# A nanobody against toxin RelG

The starting design was a nanobody (VHH) that met toxin RelG with all three CDR loops.

Target sequence: MTSYRVEFTTAAAKEIRKLDAQIRRRILVGIAELEREPRPPGVRKLSGYDNAWRVRIGDYRVLYEVIDDQVLVTLVRVAHRRDVYEI

Starting nanobody: EVQLVESGGGVVQPGRSLRLSCAASGFLISDFDMHWVRQAPGKGLEWIGNIDDDGDTYYNPSLKSLVTISRDDSTNTLYLQMNSLRAEDTAIYYCAREDYYRPKLAYWGKGTLVTVSS

The two are predicted to dock like this:
């Protein structure tokens, strides 16, 4: 059984720290599941990138990369699916 | 290469409708949030709305009753339907795409001018 290592970019770590505690817990549980299955049912591979993937956890989107050669998942972004947009 | 090309602008009379198109290449529009933004002469940018990857739409509350955003995934084209046009809707209209690695709208088209004039 292969278990992937999960790393966080600085941006993803900052985004996770800003979440309310209940939401952060839910997102971290979902991220831990990527260790066992980095491409779960319902995942999307994002066009225009080499190895970018996205999952939804509640109203949040989690962007990550999967590097199979290194058995590594790198979280890149965690963002609410809809915020009021400021230009 | 990511490209966004708006079309469908022009001079229209008040009260008429107009549909703008945004042809996308280099990516699938169904994978990203796609946005419409406008800029009236001498004004700042005004966000019109977006369509997310599930196809759900979200609009600026001040414009919600006047606009509809849609897309055609088979032609990779984003649309903006505008109804009951007014002189204040005169603006350059842009489509834009988020870049998940760089927050905010990172890719913009050149825009298409809509002039509402009698």
């Amino acid at each position: 059984m292969t278990s992937y290592r999960v790393e966080f970019t600085t941006a993803a770590a900052k985004e996770i720290r800003k979440l309310d505690a209940q939401i952060r817990r839910r997102i971290l549980v979902g991220i831990a599941e990527l260790e066992r299955e980095p491409r779960p049912p319902g995942v999307r591979k994002l066009s225009g990138y080499d190895n970018a993937w996205r999952v939804r956890i509640g109203d949040y989107r989690v962007l990550y990369e999967v590097i199979d050669d290194q058995v590594l998942v790198t979280l890149v972004r965690v963002a609410h699916r809809r915020d009021v947009y400021e230009i | 290469e990511v490209q966004l090309v708006e079309s469908g602008g022009g001079v229209v009379q008040p009260g008429r409708s107009l549909r703008l198109s945004c042809a996308a290449s280099g990516f699938l529009i169904s994978d990203f949030d796609m946005h419409w933004v406008r800029q009236a002469p001498g004004k700042g940018l005004e966000w019109i709305g977006n369509i997310d990857d599930d196809g759900d739409t979200y609009y600026n509350p001040s414009l919600k009753s006047l606009v509809t955003i849609s897309r055609d995934d088979s032609t990779n084209t984003l649309y903006l339907q505008m109804n009951s046009l007014r002189a204040e809707d005169t603006a350059i209209y842009y489509c834009a795409r988020e870049d998940y690695y760089r927050p905010k709208l990172a890719y913009w088209g050149k825009g298409t001018l809509v002039t509402v004039s009698s």

Residues are numbered sequentially along each chain, not by an antibody scheme. CDR1 lay along the target's R44–Y49 loop, while the aspartates of CDR2 faced target arginines, including R54, R56, R61 and R81. In CDR3, Y100 rested on target L46, and Y101 reached target strand residues L63, E65 and V76. The framework touched the target's tail at Y85 and I87.

All structures and binding changes described here were computed, not measured in the lab.

## 1. P103→K

The predicted binding of P103→K improved relative to the starting design. This CDR3 proline had only grazed target R77. Lysine lay against target D83 and Y85, formed a salt bridge with D83, and made a backbone-to-backbone hydrogen bond with target E86. A positive charge and a newly available backbone NH probably both suited the acidic tail. The edit was kept.

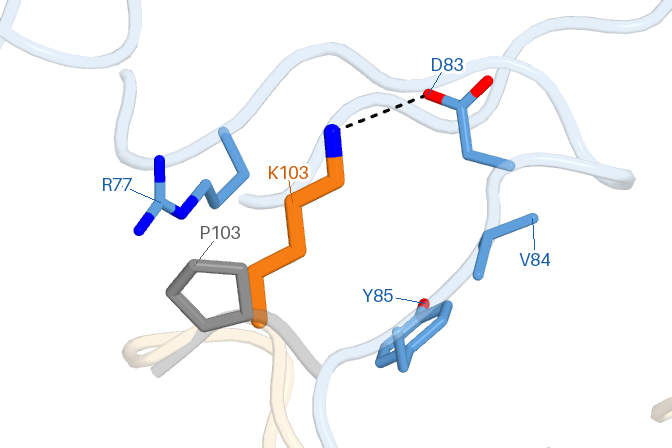
P103→K, with the old side chain in gray, the new one in orange, and target R77, D83, V84 and Y85 in blue. In every panel, a dashed line is a polar contact in that particular model; the text follows the consensus of the predictions, so the two can differ.

## 2. K104→M

With K104→M, modelled binding was essentially unaffected. Either side chain at this CDR3 position leaned on target E86, suggesting that the charge mattered little. Binder K103 lost its backbone bond to E86, while binder Y100 gained one to target Y49. The running best retained lysine.

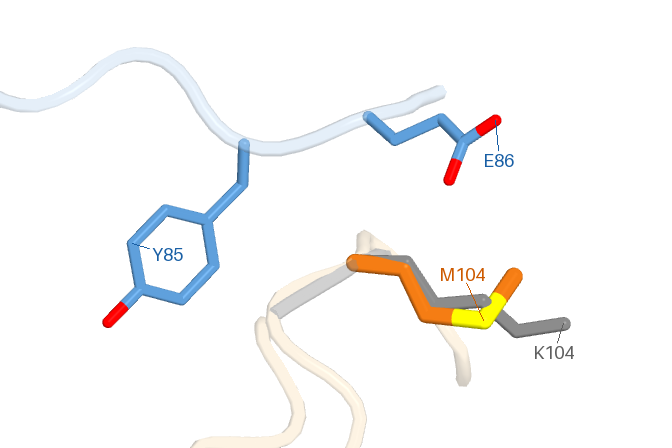
K104→M beside target Y85 and E86.

## 3. D31→N

Once D31→N was made, binding was expected to be poorer. The CDR1 aspartate had formed a salt bridge with target R44 and hydrogen bonds with target S47 and R54. Asparagine, similar in shape but neutral, made only glancing contact, and neighboring contacts with target S47 and Y49 also disappeared. The carboxylate appeared to anchor this stretch, and it stayed.

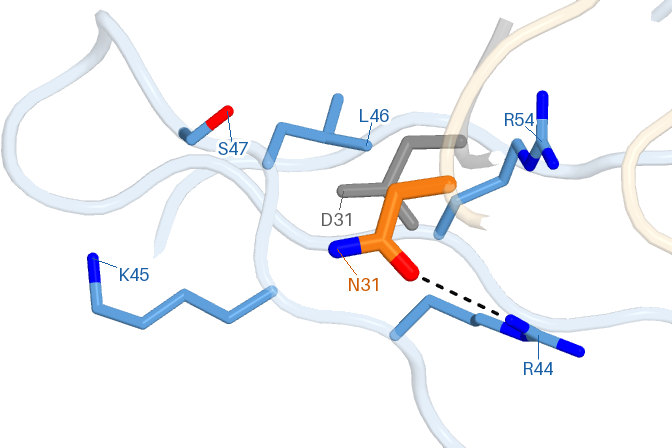
D31→N with target R44, K45, L46, S47 and R54.

## 4. F32→Q

In the computational screen, F32→Q was predicted to weaken binding. The CDR1 phenylalanine had rested against target S47 and Y49. The variant could not be placed reliably, so the loss of aromatic packing was only a plausible explanation. The edit was dropped.

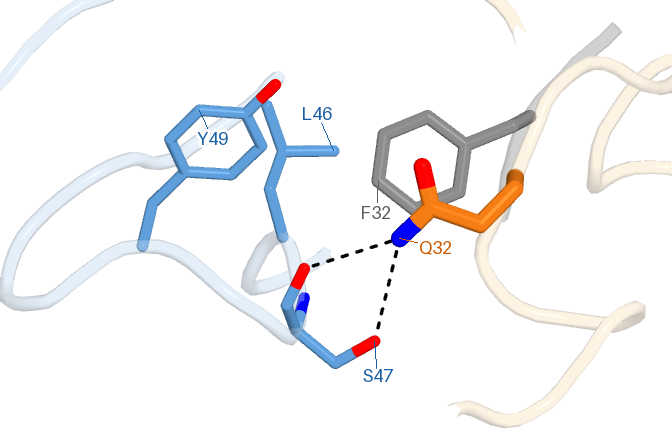
F32→Q near target L46, S47 and Y49.

## 5. Y101→R

Y101→R was computed to be a probable wash. The CDR3 tyrosine had covered target Y49, L63, E65 and V76 and hydrogen-bonded to E65. Arginine kept the V76 contact and formed a salt bridge with E65, which may have repaid the lost ring packing. The running best did not change.

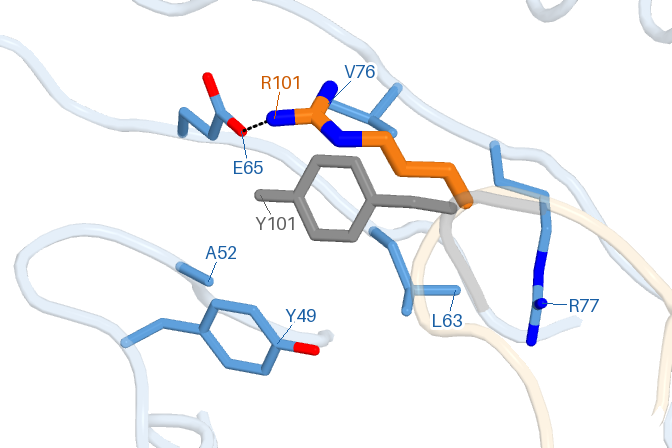
Y101→R among target Y49, L63, E65, V76 and R77.

## 6. Y100→K

Checked in silico, Y100→K looked like a large downgrade. This CDR3 tyrosine had nestled against target L46, R54 and Y85, with hydrogen bonds to R54 and R61. No dependable pose emerged for the variant. Lysine presumably gave up the ring's fit while bringing positive charge near the arginines. Tyrosine was retained.

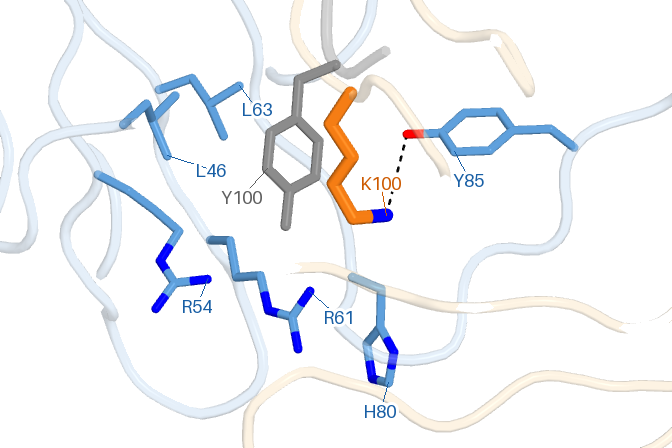
Y100→K among target L46, R54, R61, L63 and Y85.

## 7. K103→E

For K103→E, predicted binding weakened relative to the running best. The CDR3 lysine's links to target D83, Y85 and E86 vanished. Glutamate instead lay against target R77, close to the like charge of target E15. Together with step 1, this suggested a preference for positive charge here, and lysine stayed.

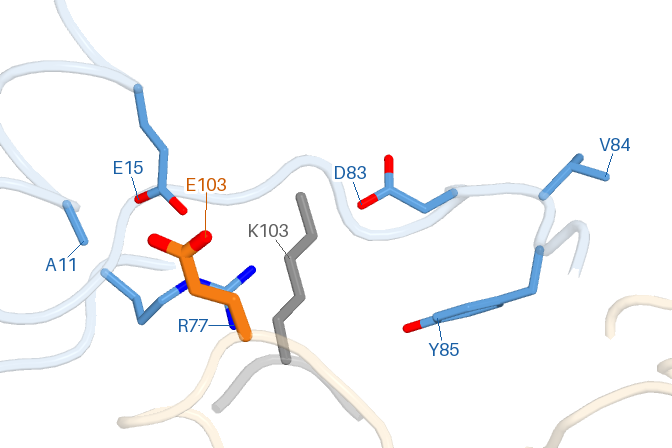
K103→E with target E15, R77, D83 and Y85.

## 8. S30→D

With S30→D, modelled binding improved. This CDR1 position made the same backbone hydrogen bond to target R44 before and after, and the only gain was binder Y100 touching target L63. The contacts did not clearly explain the result, though longer-range attraction to the basic surface may have helped. The edit joined P103→K in the running best.

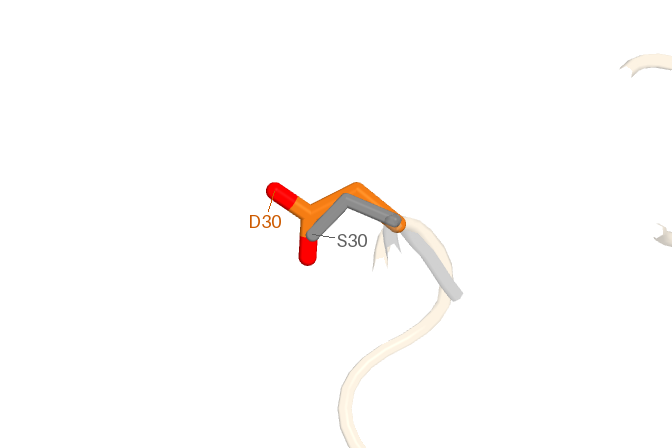
S30→D, with no target residue near enough to be drawn.

## 9. Y101→Q

After Y101→Q, binding was expected to be poorer. Of the CDR3 tyrosine's contacts, glutamine preserved only that with target V76. It offered neither the ring's broad packing nor arginine's salt bridge to target E65, which could explain why it fell behind where arginine had held level. The edit was not kept.

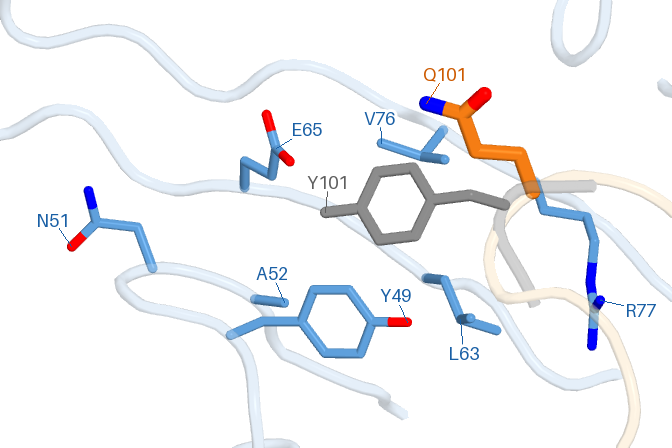
Y101→Q among target Y49, L63, E65, V76 and R77.

## 10. R97→L

R97→L was predicted to weaken binding greatly. Arginine, at the base of CDR3, had hydrogen-bonded to target Y49. The shorter, nonpolar leucine found no lasting partner on the target, and binder D31 and Y100 lost packing against target L46 and L63, respectively. Arginine may therefore also have braced the binder's loops. It remained in place.

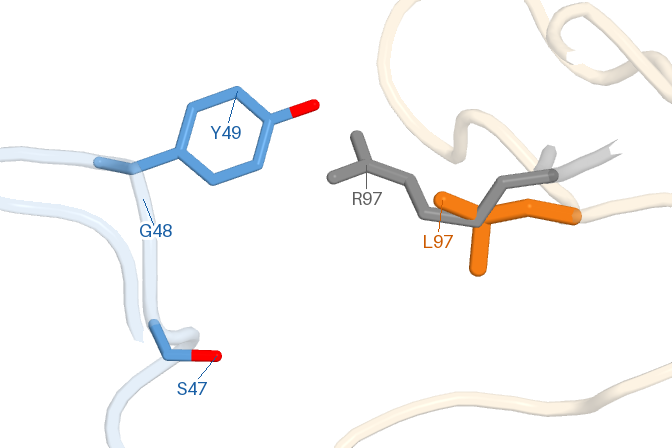
R97→L near target S47, G48 and Y49.

## 11. F27→S

F27→S was computed to be a probable impairment. The CDR1 phenylalanine had merely brushed target S47 and G48, and serine still brushed S47, so direct contacts explained little. The ring may have supported the shape of CDR1 from within. The edit was set aside.

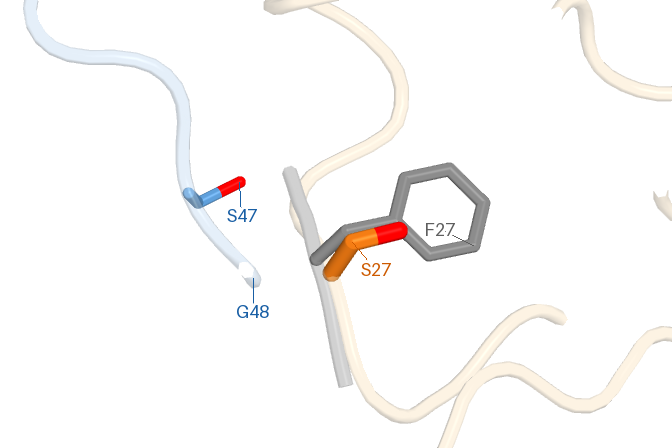
F27→S beside target S47 and G48.

## 12. F32→A

In silico, F32→A looked like a severe downgrade. The edit removed the CDR1 ring that lay on target S47 and Y49, and the resulting pose was too uncertain to interpret. With glutamine also disfavored, the position seemed to need a large hydrophobic face. Phenylalanine stayed.

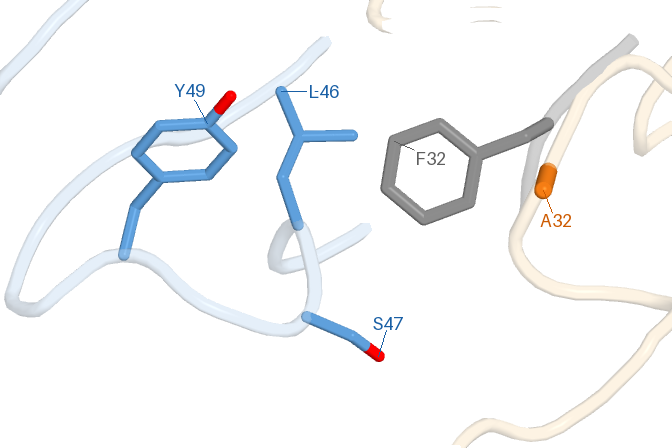
F32→A near target L46, S47 and Y49.

## 13. L105→Y

The predicted binding of L105→Y fell below that of the running best. This CDR3 leucine had touched target I87 and paired its backbone with target E86. Tyrosine kept the I87 contact and engaged target Y85, but the backbone pairing was lost, as was binder K103's salt bridge to target D83. The bulkier ring may have shifted the tail out of register. Leucine was retained.

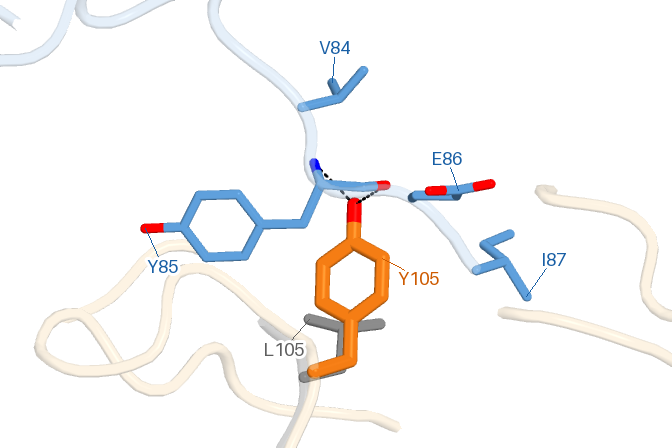
L105→Y alongside target V84, Y85, E86 and I87.

## 14. E98→P

With E98→P, modelled binding improved greatly. Proline kept this CDR3 position against target Y85 but gave up glutamate's hydrogen bond to it. Binder D33 took up bonding to Y85 and left its salt bridge with target R61. Proline's constrained backbone may have held the loop in a favorable shape. The edit was carried forward.

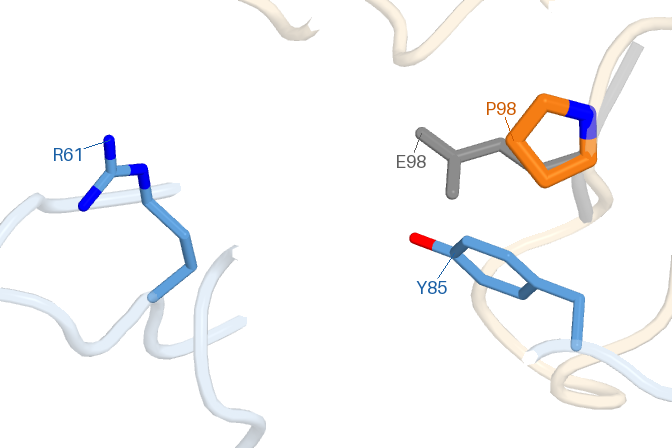
E98→P with target R61 and Y85.

## 15. P98→L

Once P98→L was made, binding was expected to be poorer. Leucine still lay on target Y85, but binder D33 lost its hydrogen bond there, and binder F27 and F32 came away from target S47. A nonpolar side chain alone apparently could not match proline's geometry, and proline stayed.

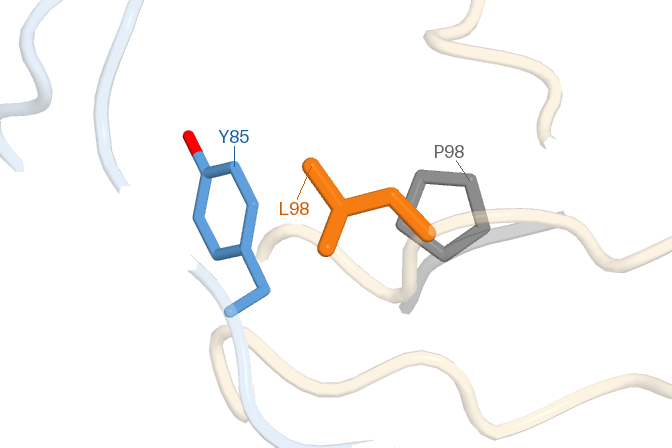
P98→L beside target Y85.

## 16. D33→N

In the screen, D33→N was predicted to strengthen binding. Asparagine kept the hydrogen bond from CDR1 to target Y85, though not the packing. Binder D53 settled against target R54 and R61, while binder Y100 let go of R54. With the D33 salt bridge already gone, a neutral amide may have been cheaper to bury than a carboxylate. The edit was kept.

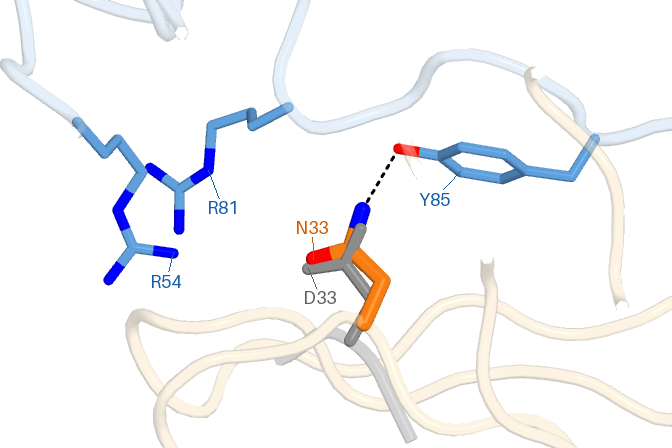
D33→N with target R54, R81 and Y85.

## 17. Y100→M

Checked in silico, Y100→M looked like a major downgrade. The CDR3 tyrosine had spanned target L46 and Y85, with backbone hydrogen bonds to target Y49 and R77. Methionine lay instead against target Y49, A52, L63 and V76, and binder N33 lost its bond to Y85. As with lysine, a flexible chain seemed a poor substitute for the ring. The edit was dropped.

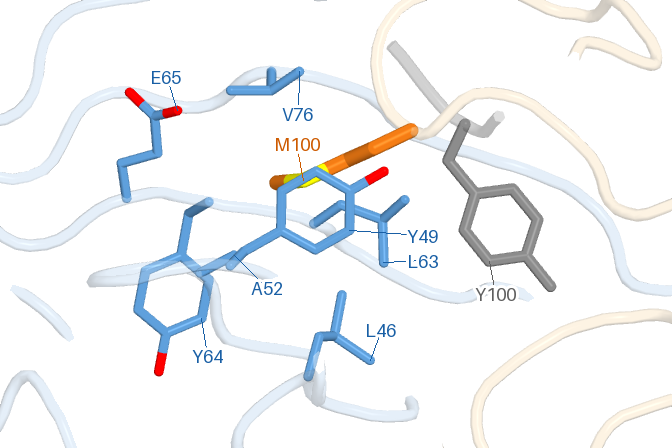
Y100→M among target L46, Y49, A52, L63 and V76.

## The final design

The best design carried S30→D/D33→N/E98→P/P103→K. It was predicted to bind far better than the start, with a confidently modelled interface.

Final nanobody: EVQLVESGGGVVQPGRSLRLSCAASGFLIDDFNMHWVRQAPGKGLEWIGNIDDDGDTYYNPSLKSLVTISRDDSTNTLYLQMNSLRAEDTAIYYCARPDYYRKKLAYWGKGTLVTVSS

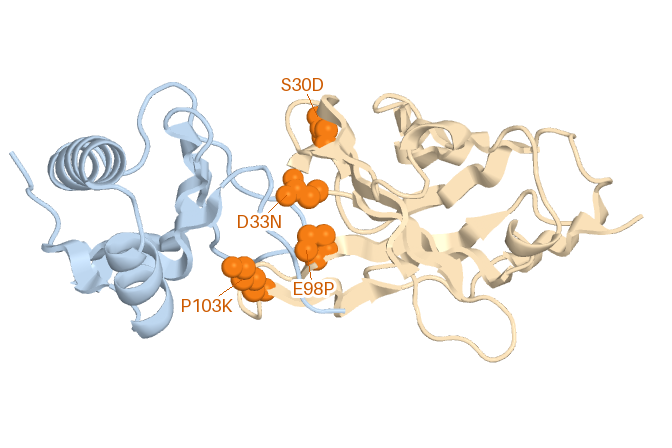
The final complex, with the target in pale blue, the binder in pale orange, and side chains that differ from the start as orange spheres.

## What the target wants from a binder

Along the target's R44–Y49 loop, the predictions favored acidic side chains at binder positions 30 and 31, phenylalanine at 27 and 32, and arginine at 97 to reach target Y49. The CDR2 aspartates remained paired with target arginines, although no step tested them.

In CDR3, the predictions favored tyrosine at 100, spanning target L46 and Y85, and either tyrosine or arginine at 101 to engage target E65. At the target's tail, they favored binder P98 and a neutral N33 against target Y85, a positive K103 beside target D83, and L105 with its backbone paired to target E86. Binder position 104 tolerated methionine.

The changes to avoid most, by predicted cost, were replacing binder Y100 with a flexible chain, R97 with leucine, or F32 with alanine. The predictions also went against neutralizing binder D31, reversing the charge at 103, and placing serine at 27, glutamine at 32 or 101, leucine at 98 or tyrosine at 105.